Swapping residues in a minibinder against chorismate pyruvate-lyase

The starting design is a 73-residue minibinder that lays two helices and an N-terminal loop against chorismate pyruvate-lyase from Pseudomonadota. All structures here are computed, so every effect on binding is a prediction and none is a measurement.

Target sequence: MSHPALTQLRALRYYDEIPELDAQLRDWLLLEDSMTRRFEQQGKRVTVTLIREDFVNRDEIAQEAALLPVDERYWLREILLCADDEPWLAGRTVVPASTLCGPELALQNLGKTPLGRYLFTSSTLTRDFIEIGKHAELWGRRSRLRLSGKPLLLTELFLPASPLY

Starting design: SAYEELLQEVKTERDFERIKRNFGHFKGAYERDARDRDLSRRDRAMARVFLSHAQQFFAAVQRHWRRYLRARR

Computed backbone of the complex, before any changes:
Amino acid sequence: MSHPALTQLRALRYYDEIPELDAQLRDWLLLEDSMTRRFEQQGKRVTVTLIREDFVNRDEIAQEAALLPVDERYWLREILLCADDEPWLAGRTVVPASTLCGPELALQNLGKTPLGRYLFTSSTLTRDFIEIGKHAELWGRRSRLRLSGKPLLLTELFLPASPLY
Amino acid sequence: SAYEELLQEVKTERDFERIKRNFGHFKGAYERDARDRDLSRRDRAMARVFLSHAQQFFAAVQRHWRRYLRARR
């Protein structure tokens, strides 16, 4: 059984192009720096509720499969990022097993460490693309990131308590 | 080590300052987690590991940036 927020995240429908966004939405949704740091700058203590971390086969990431290299298995991480214990964001990270070599092996050991904290202090990273999505009244985004040139996919759903709303 | 090729992407003061800014912010967060008794022993230990990684990465960035600046005319 999947957590309700992750079910909503998987239901995101993505625009073909970045849509017209008001200034507040644009500032949040298109942030190119750490979202974890952005939340902490709101005066909040940011913590992770870990929902799932496991290797999965390609069938379990069917919605992401076309955006990632074909691989035998993928590391799946699903979390809630909480500000003062209130969930502000649901996150889903899919990492091909082939990305998990060298320094990137640390991604399997994140546990309750926020991904954005690790990404922005332990590598130079690039973003191949960002897609904006929506489910009901909730906004989300999906990006393919590269660490040491190796790809991973990060999907984020902004929950009702977050500053976007 | 594994950072040398990636460090070639640190070409501007803006790149360096972004990395420095995030390091300064998150160093404190890792230190707090390492001492947080509400976290498990494993989570505290992992915070120390990630702090070490962040310190090593930033040290490499600083060495690269100093070399880059010296090489400019």

The binder's first helix faces a charged patch formed by the target's Asp33, Arg37, Glu40 and Arg117. Its second helix runs from the target's Asn109 and Leu110, past Tyr118, to a string of small polar residues from Thr121 to Thr124. The binder's loop reaches the target's Thr124 and Ser148. Each trial makes one swap in the parent, meaning the best design so far.

Trial 1 makes A54L in the second helix, where the binder's alanine rests against the target's Thr121. The variant scores below the parent and is dropped. It has no reliable bound pose, so its contacts are unknown, but leucine may be too large for a space that fits a methyl group.

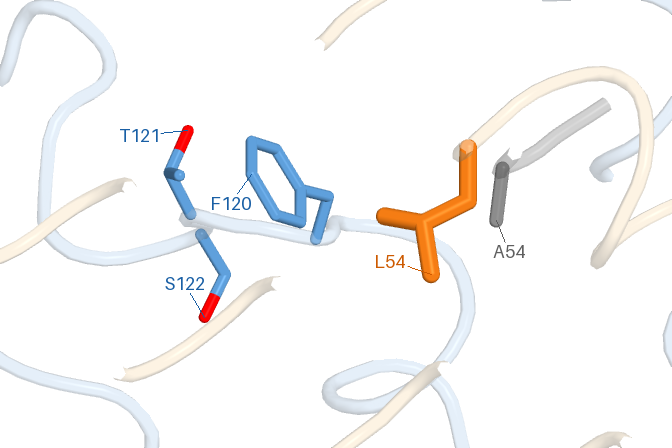
A54L beside the target's Phe120, Thr121 and Ser122, with the old side chain gray, the new one orange and target residues blue. Dashes in these pictures mark polar contacts in a single prediction; some don't hold up in repeat predictions, and the text doesn't count them.

Trial 2 makes R21K in the first helix. The binder's Arg21 forms a salt bridge with the target's Asp33, while lying against the similarly charged Arg37. The result is about level with the parent, which stays. Lysine holds no lasting contact, and the backbone hydrogen bond between binder Leu6 and target Thr124 disappears. Lost attraction and relieved repulsion may roughly cancel.

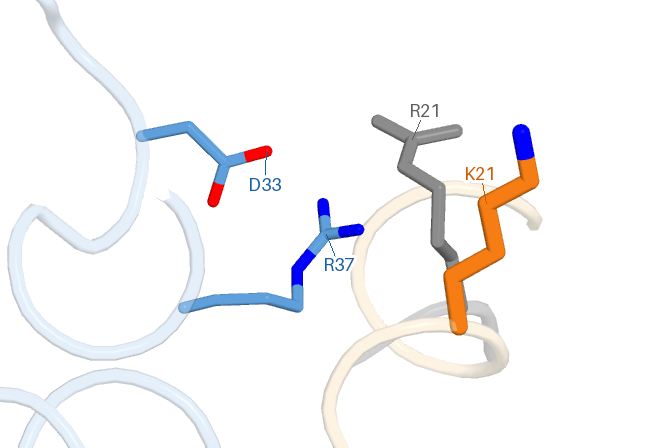
R21K with the target's Asp33 and Arg37.

Trial 3, R21V, replaces the same arginine beside the target's Asp33 and Arg37. This swap scores below the parent, and the binder cannot be placed with confidence. Valine also removes the positive charge, so that alone is evidently not enough. It offers no polar group to either neighbor, and its branched shape tends to suit helices poorly.

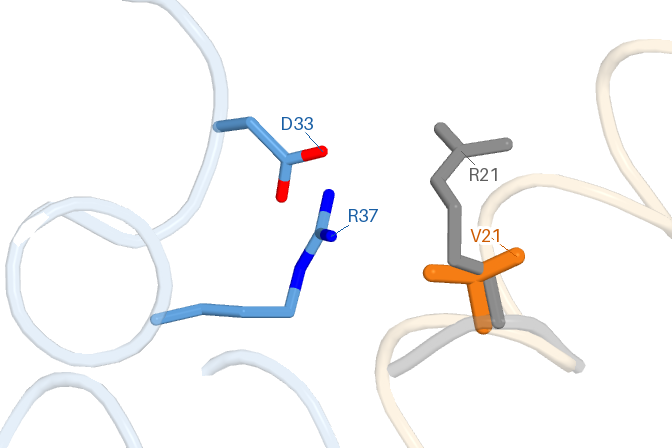
R21V laid onto the parent's pose, with the target's Asp33 and Arg37.

In trial 4, F26Q changes a first-helix ring that touches the target's Ser34, Thr36, Arg37, Arg117 and Thr121. It scores below the parent. No trustworthy pose emerges, though one possibility is that glutamine puts a polar amide in a sheltered spot without suitable hydrogen-bond partners.

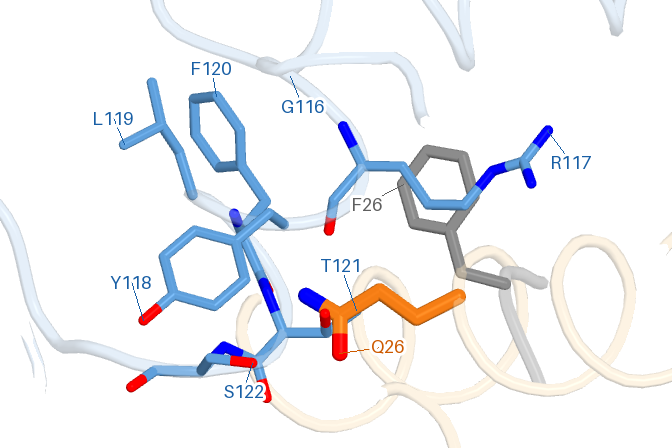
F26Q laid onto the parent's pose, with target residues Gly116 through Ser122.

Trial 5 moves one helical turn along to Y30L, where the binder's tyrosine leans on the target's Arg117. The variant scores below the parent, and its placement is uncertain. An aromatic ring gives arginine a flat surface to lie against, which leucine probably cannot imitate.

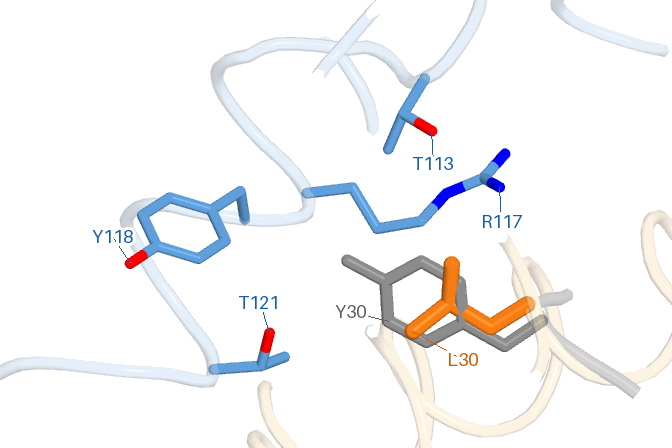
Y30L laid onto the parent's pose, with the target's Thr113, Arg117, Tyr118 and Thr121.

Trial 6 is F57L, in the second helix, where the binder's phenylalanine covers the target's Thr121 through Thr124. Leucine scores below the parent, so the starting design remains in place. With no dependable pose to inspect, a plausible reading is that leucine gives up the ring's broad contact and offers this polar stretch nothing in exchange.

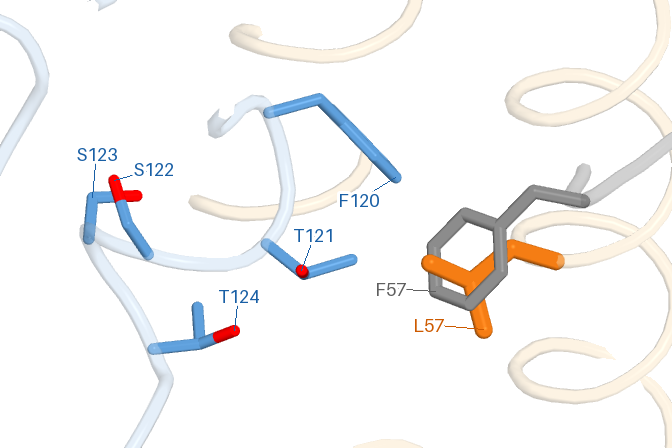
F57L with target residues Phe120 through Thr124.

Trial 7 makes R21D, at the binder arginine that pairs with the target's Asp33 and sits against Arg37. It scores above the parent and is carried forward. Asp21 forms a salt bridge and a backbone hydrogen bond with the target's Arg37. Reversing the charge probably turns repulsion into attraction, which neither lysine nor valine could do. An existing salt bridge is worth judging together with the other charges around it.

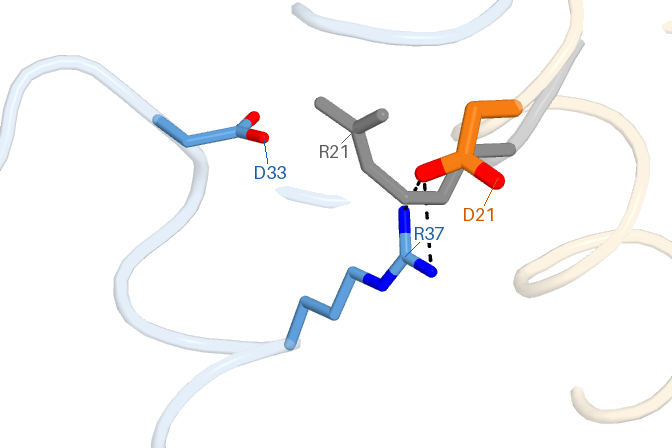
R21D with the target's Asp33 and Arg37.

Trial 8, F50L, alters a second-helix ring nestled among the target's Asn109, Leu110, Thr113 and Tyr118. The swap scores below the parent and yields no convincing pose. Leucine is hydrophobic too, so the ring's size and flatness are likely what suit this partly nonpolar patch.

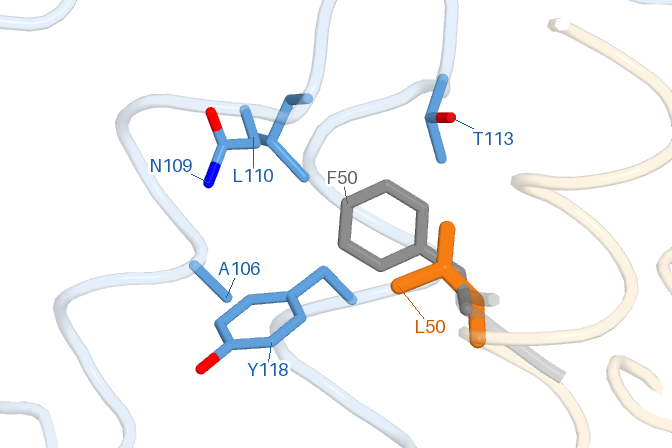
F50L with the target's Ala106, Asn109, Leu110, Thr113 and Tyr118.

Trial 9 makes R32W in the first helix, where the binder's arginine lies near another positive charge, the target's Arg45. Tryptophan scores below the parent and is set aside. The pose is unresolved, so contacts cannot explain why. Any relief from repulsion may be outweighed by a bulky ring in charged surroundings.

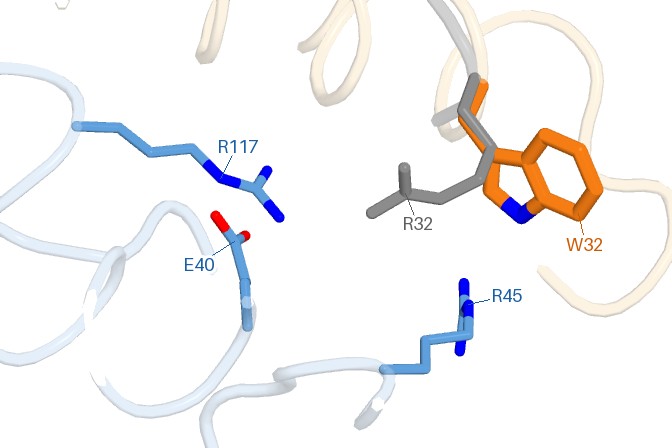
R32W with the target's Glu40, Arg45 and Arg117.

Trial 10 makes F57S, at the binder ring that now lies over the target's Thr121, Ser122 and Ser123. The variant scores above the parent and replaces it. Ser57 hydrogen-bonds to the backbone of the target's Thr121 and touches Ser122, and the pose shifts. Binder Tyr30 gains a hydrogen bond to the backbone of target Tyr118, binder His53 settles against that tyrosine, and binder Arg42 bonds to target Asn109. Tyr30 leaves the target's Thr113, and binder Asp36 loses its salt bridge to target Arg45. Since leucine did poorly here, the gain probably reflects serine's hydroxyl and the new seating more than removal of the ring alone.

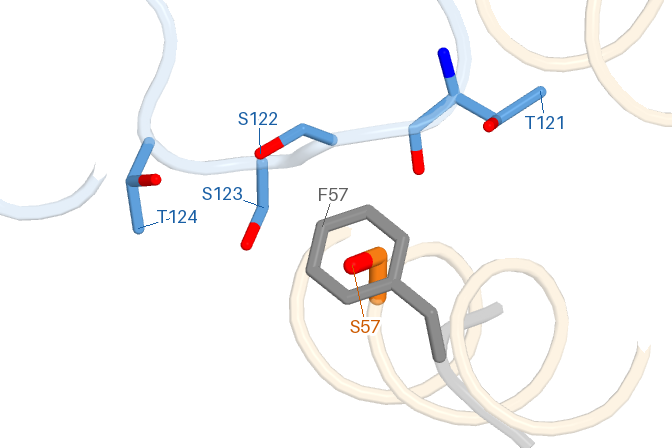
F57S with target residues Thr121 through Thr124.

Trial 11, R42Y, exchanges the second-helix arginine that hydrogen-bonds to the target's Asn109. It scores far below the parent, with no credible bound arrangement. A rigid tyrosine may be unable to reproduce arginine's flexible reach, although that bond alone hardly explains so large a fall.

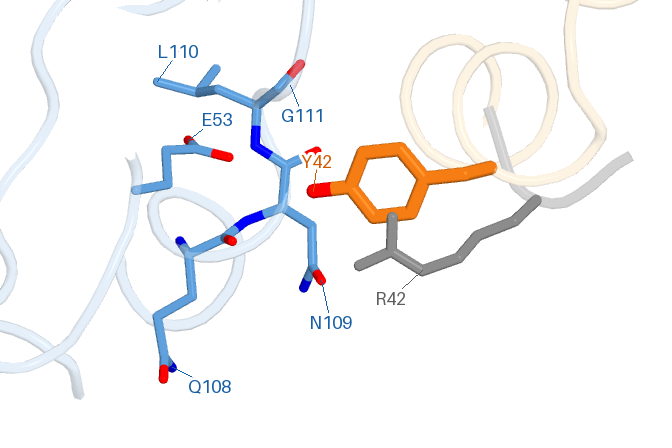
R42Y laid onto the parent's pose, with the target's Glu53 and Gln108 through Gly111.

Trial 12 turns to the binder's loop with L6Q. In the current parent, Leu6 has no consistent contact with the target. Glutamine scores above the parent and is kept. It only grazes the target's Leu125 and Thr126, while binder His53 gains a hydrogen bond to target Tyr118. A polar side chain may suit this loosely held spot, but its own contacts explain little.

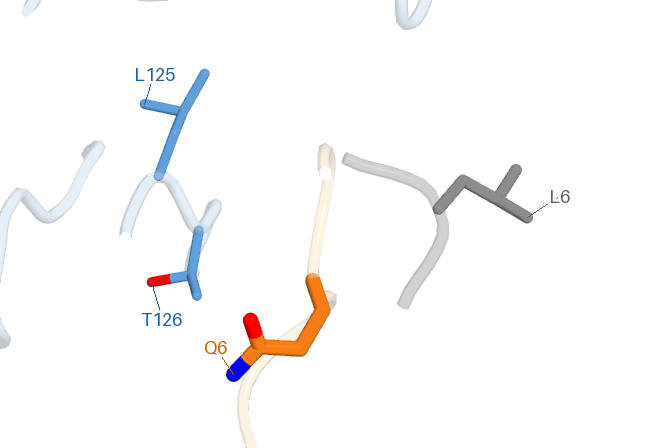
L6Q with the target's Leu125 and Thr126, the old binder laid onto the new pose.

In trial 13, A29Y replaces a first-helix alanine that sits against the target's Arg117. The result scores below the parent, so alanine stays. Tyr29 keeps that contact and adds a hydrogen bond to the target's Glu40, which leaves the decline unexplained. The larger side chain may carry a cost in fit that the extra bond does not repay.

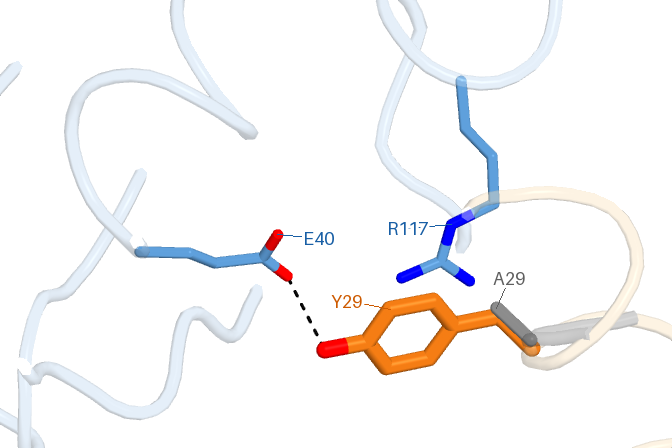
A29Y with the target's Glu40 and Arg117.

Trial 14 makes F26G, at the binder ring lying against the target's Ser34, Thr36, Arg37, Arg117 and Thr121. This design scores above the parent and takes its place. Gly26 only brushes the target's Arg117 and Thr121, and the binder shifts. Its Ala2 and Tyr3 now meet the target's Pro103, and Tyr3 makes a backbone hydrogen bond to target Ser123. Salt bridges from binder Arg18 to target Asp33 and from binder Asp33 to target Arg117 are lost. Removing the side chain may allow a seating that brings the loop in, whereas glutamine would still have taken up room.

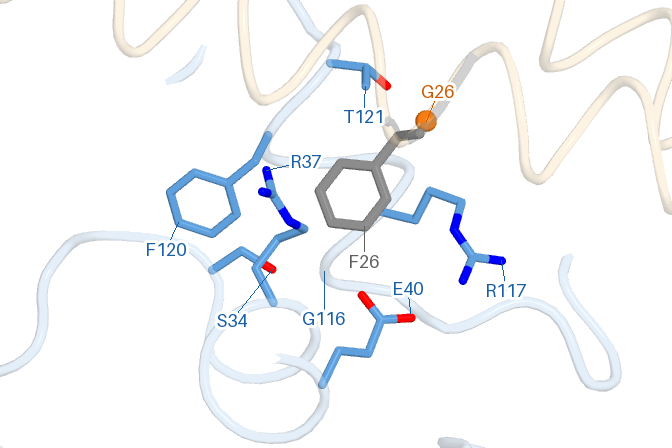
F26G with target residues including Ser34, Arg37, Arg117 and Thr121.

Trial 15 is L7A, at a loop leucine resting on the target's Ser123. Alanine scores far below the parent. It makes only glancing contact with the target's Ser123 and Thr124, and its neighbors change too. Binder Gln6 picks up target Thr124 but loses its hydrogen bond to the backbone of Gly149, while binder Gln8 loses bonds to the backbone of target Ser122 and Ser123. Leu7 probably holds the loop where those bonds can form.

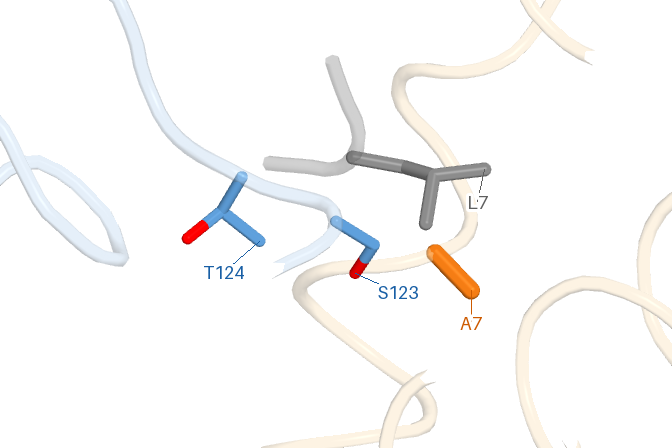
L7A with the target's Ser123 and Thr124.

Trial 16 makes Q8Y. The binder's Gln8 lies against the target's Ser123 and hydrogen-bonds to the backbone there and at Ser122. The swap scores below the parent. Tyr8 merely skims the target's Phe120 and Leu125, and binder Asn22 slips off Phe120. Binder Arg18 regains its salt bridge to target Asp33 and binder His25 rests on target Glu40, but these apparently cannot make up for glutamine's bonds.

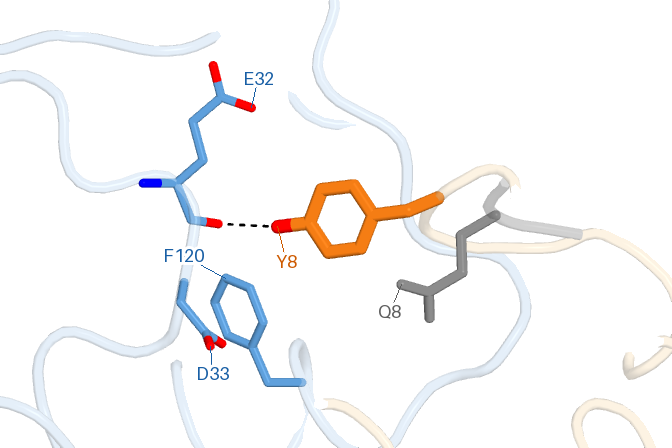
Q8Y with the target's Glu32, Asp33 and Phe120, the old binder laid onto the new pose.

Trial 17, E5F, changes a loop glutamate in faint contact with the target's Thr124 and Ser148. It scores below the parent and is not kept. Phe5 settles on the target's Phe120 and Leu125, the pose moves, and binder Phe23 meets target Thr121. Meanwhile the binder's Ala2 and Tyr3 leave target Pro103, and Tyr3 loses its bond to Ser123. The new hydrophobic contact seems to displace a more useful loop arrangement.

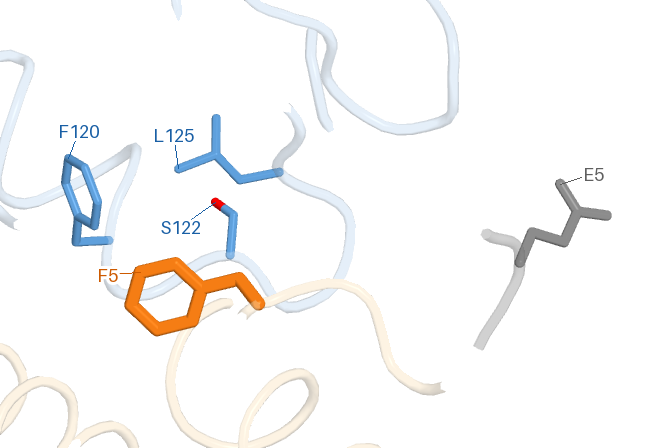
E5F with the target's Phe120, Ser122 and Leu125, the old binder laid onto the new pose.

The best design overall comes from trial 14 and carries L6Q, R21D, F26G and F57S. It scores far above the starting design, and its interface is predicted with confidence.

Final design: SAYEEQLQEVKTERDFERIKDNFGHGKGAYERDARDRDLSRRDRAMARVFLSHAQQSFAAVQRHWRRYLRARR

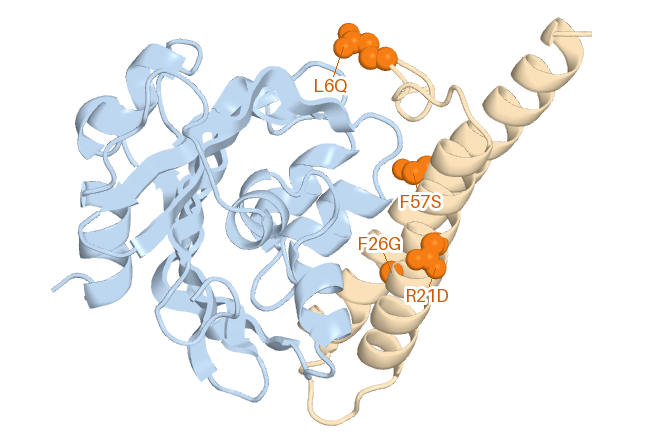
The whole final complex, with the target pale blue, the binder pale orange and the side chains that differ from the start as orange spheres.

Along the binder's first helix, the predictions favor polar partners for the target's charged patch. Aspartate at position 21 pairs with the target's Arg37, while binder Asn22 and His25, neither of them varied, hydrogen-bond nearby. Glycine at 26 and alanine at 29 keep this face low, and tyrosine at 30 gives the target's Arg117 a ring to lie against.

On the second helix, they favor arginine at 42 for the target's Asn109, phenylalanine at 50 for the patch around Leu110 and Tyr118, a small residue at 54, and serine at 57 to bond with the target's backbone at Thr121 and Ser123. In the loop, they favor Leu7 between Gln6 and Gln8, which also bond to the target's backbone.

The swaps to avoid, by these predictions, are leucine in place of the rings at binder positions 30 and 50, branched nonpolar residues at 21, 54 and 57, trimming Leu7 to alanine, and large aromatics at 5, 8, 29, 32 and 42. In the models, this target favors matched charges, backbone hydrogen bonds and a few well-placed rings over added bulk.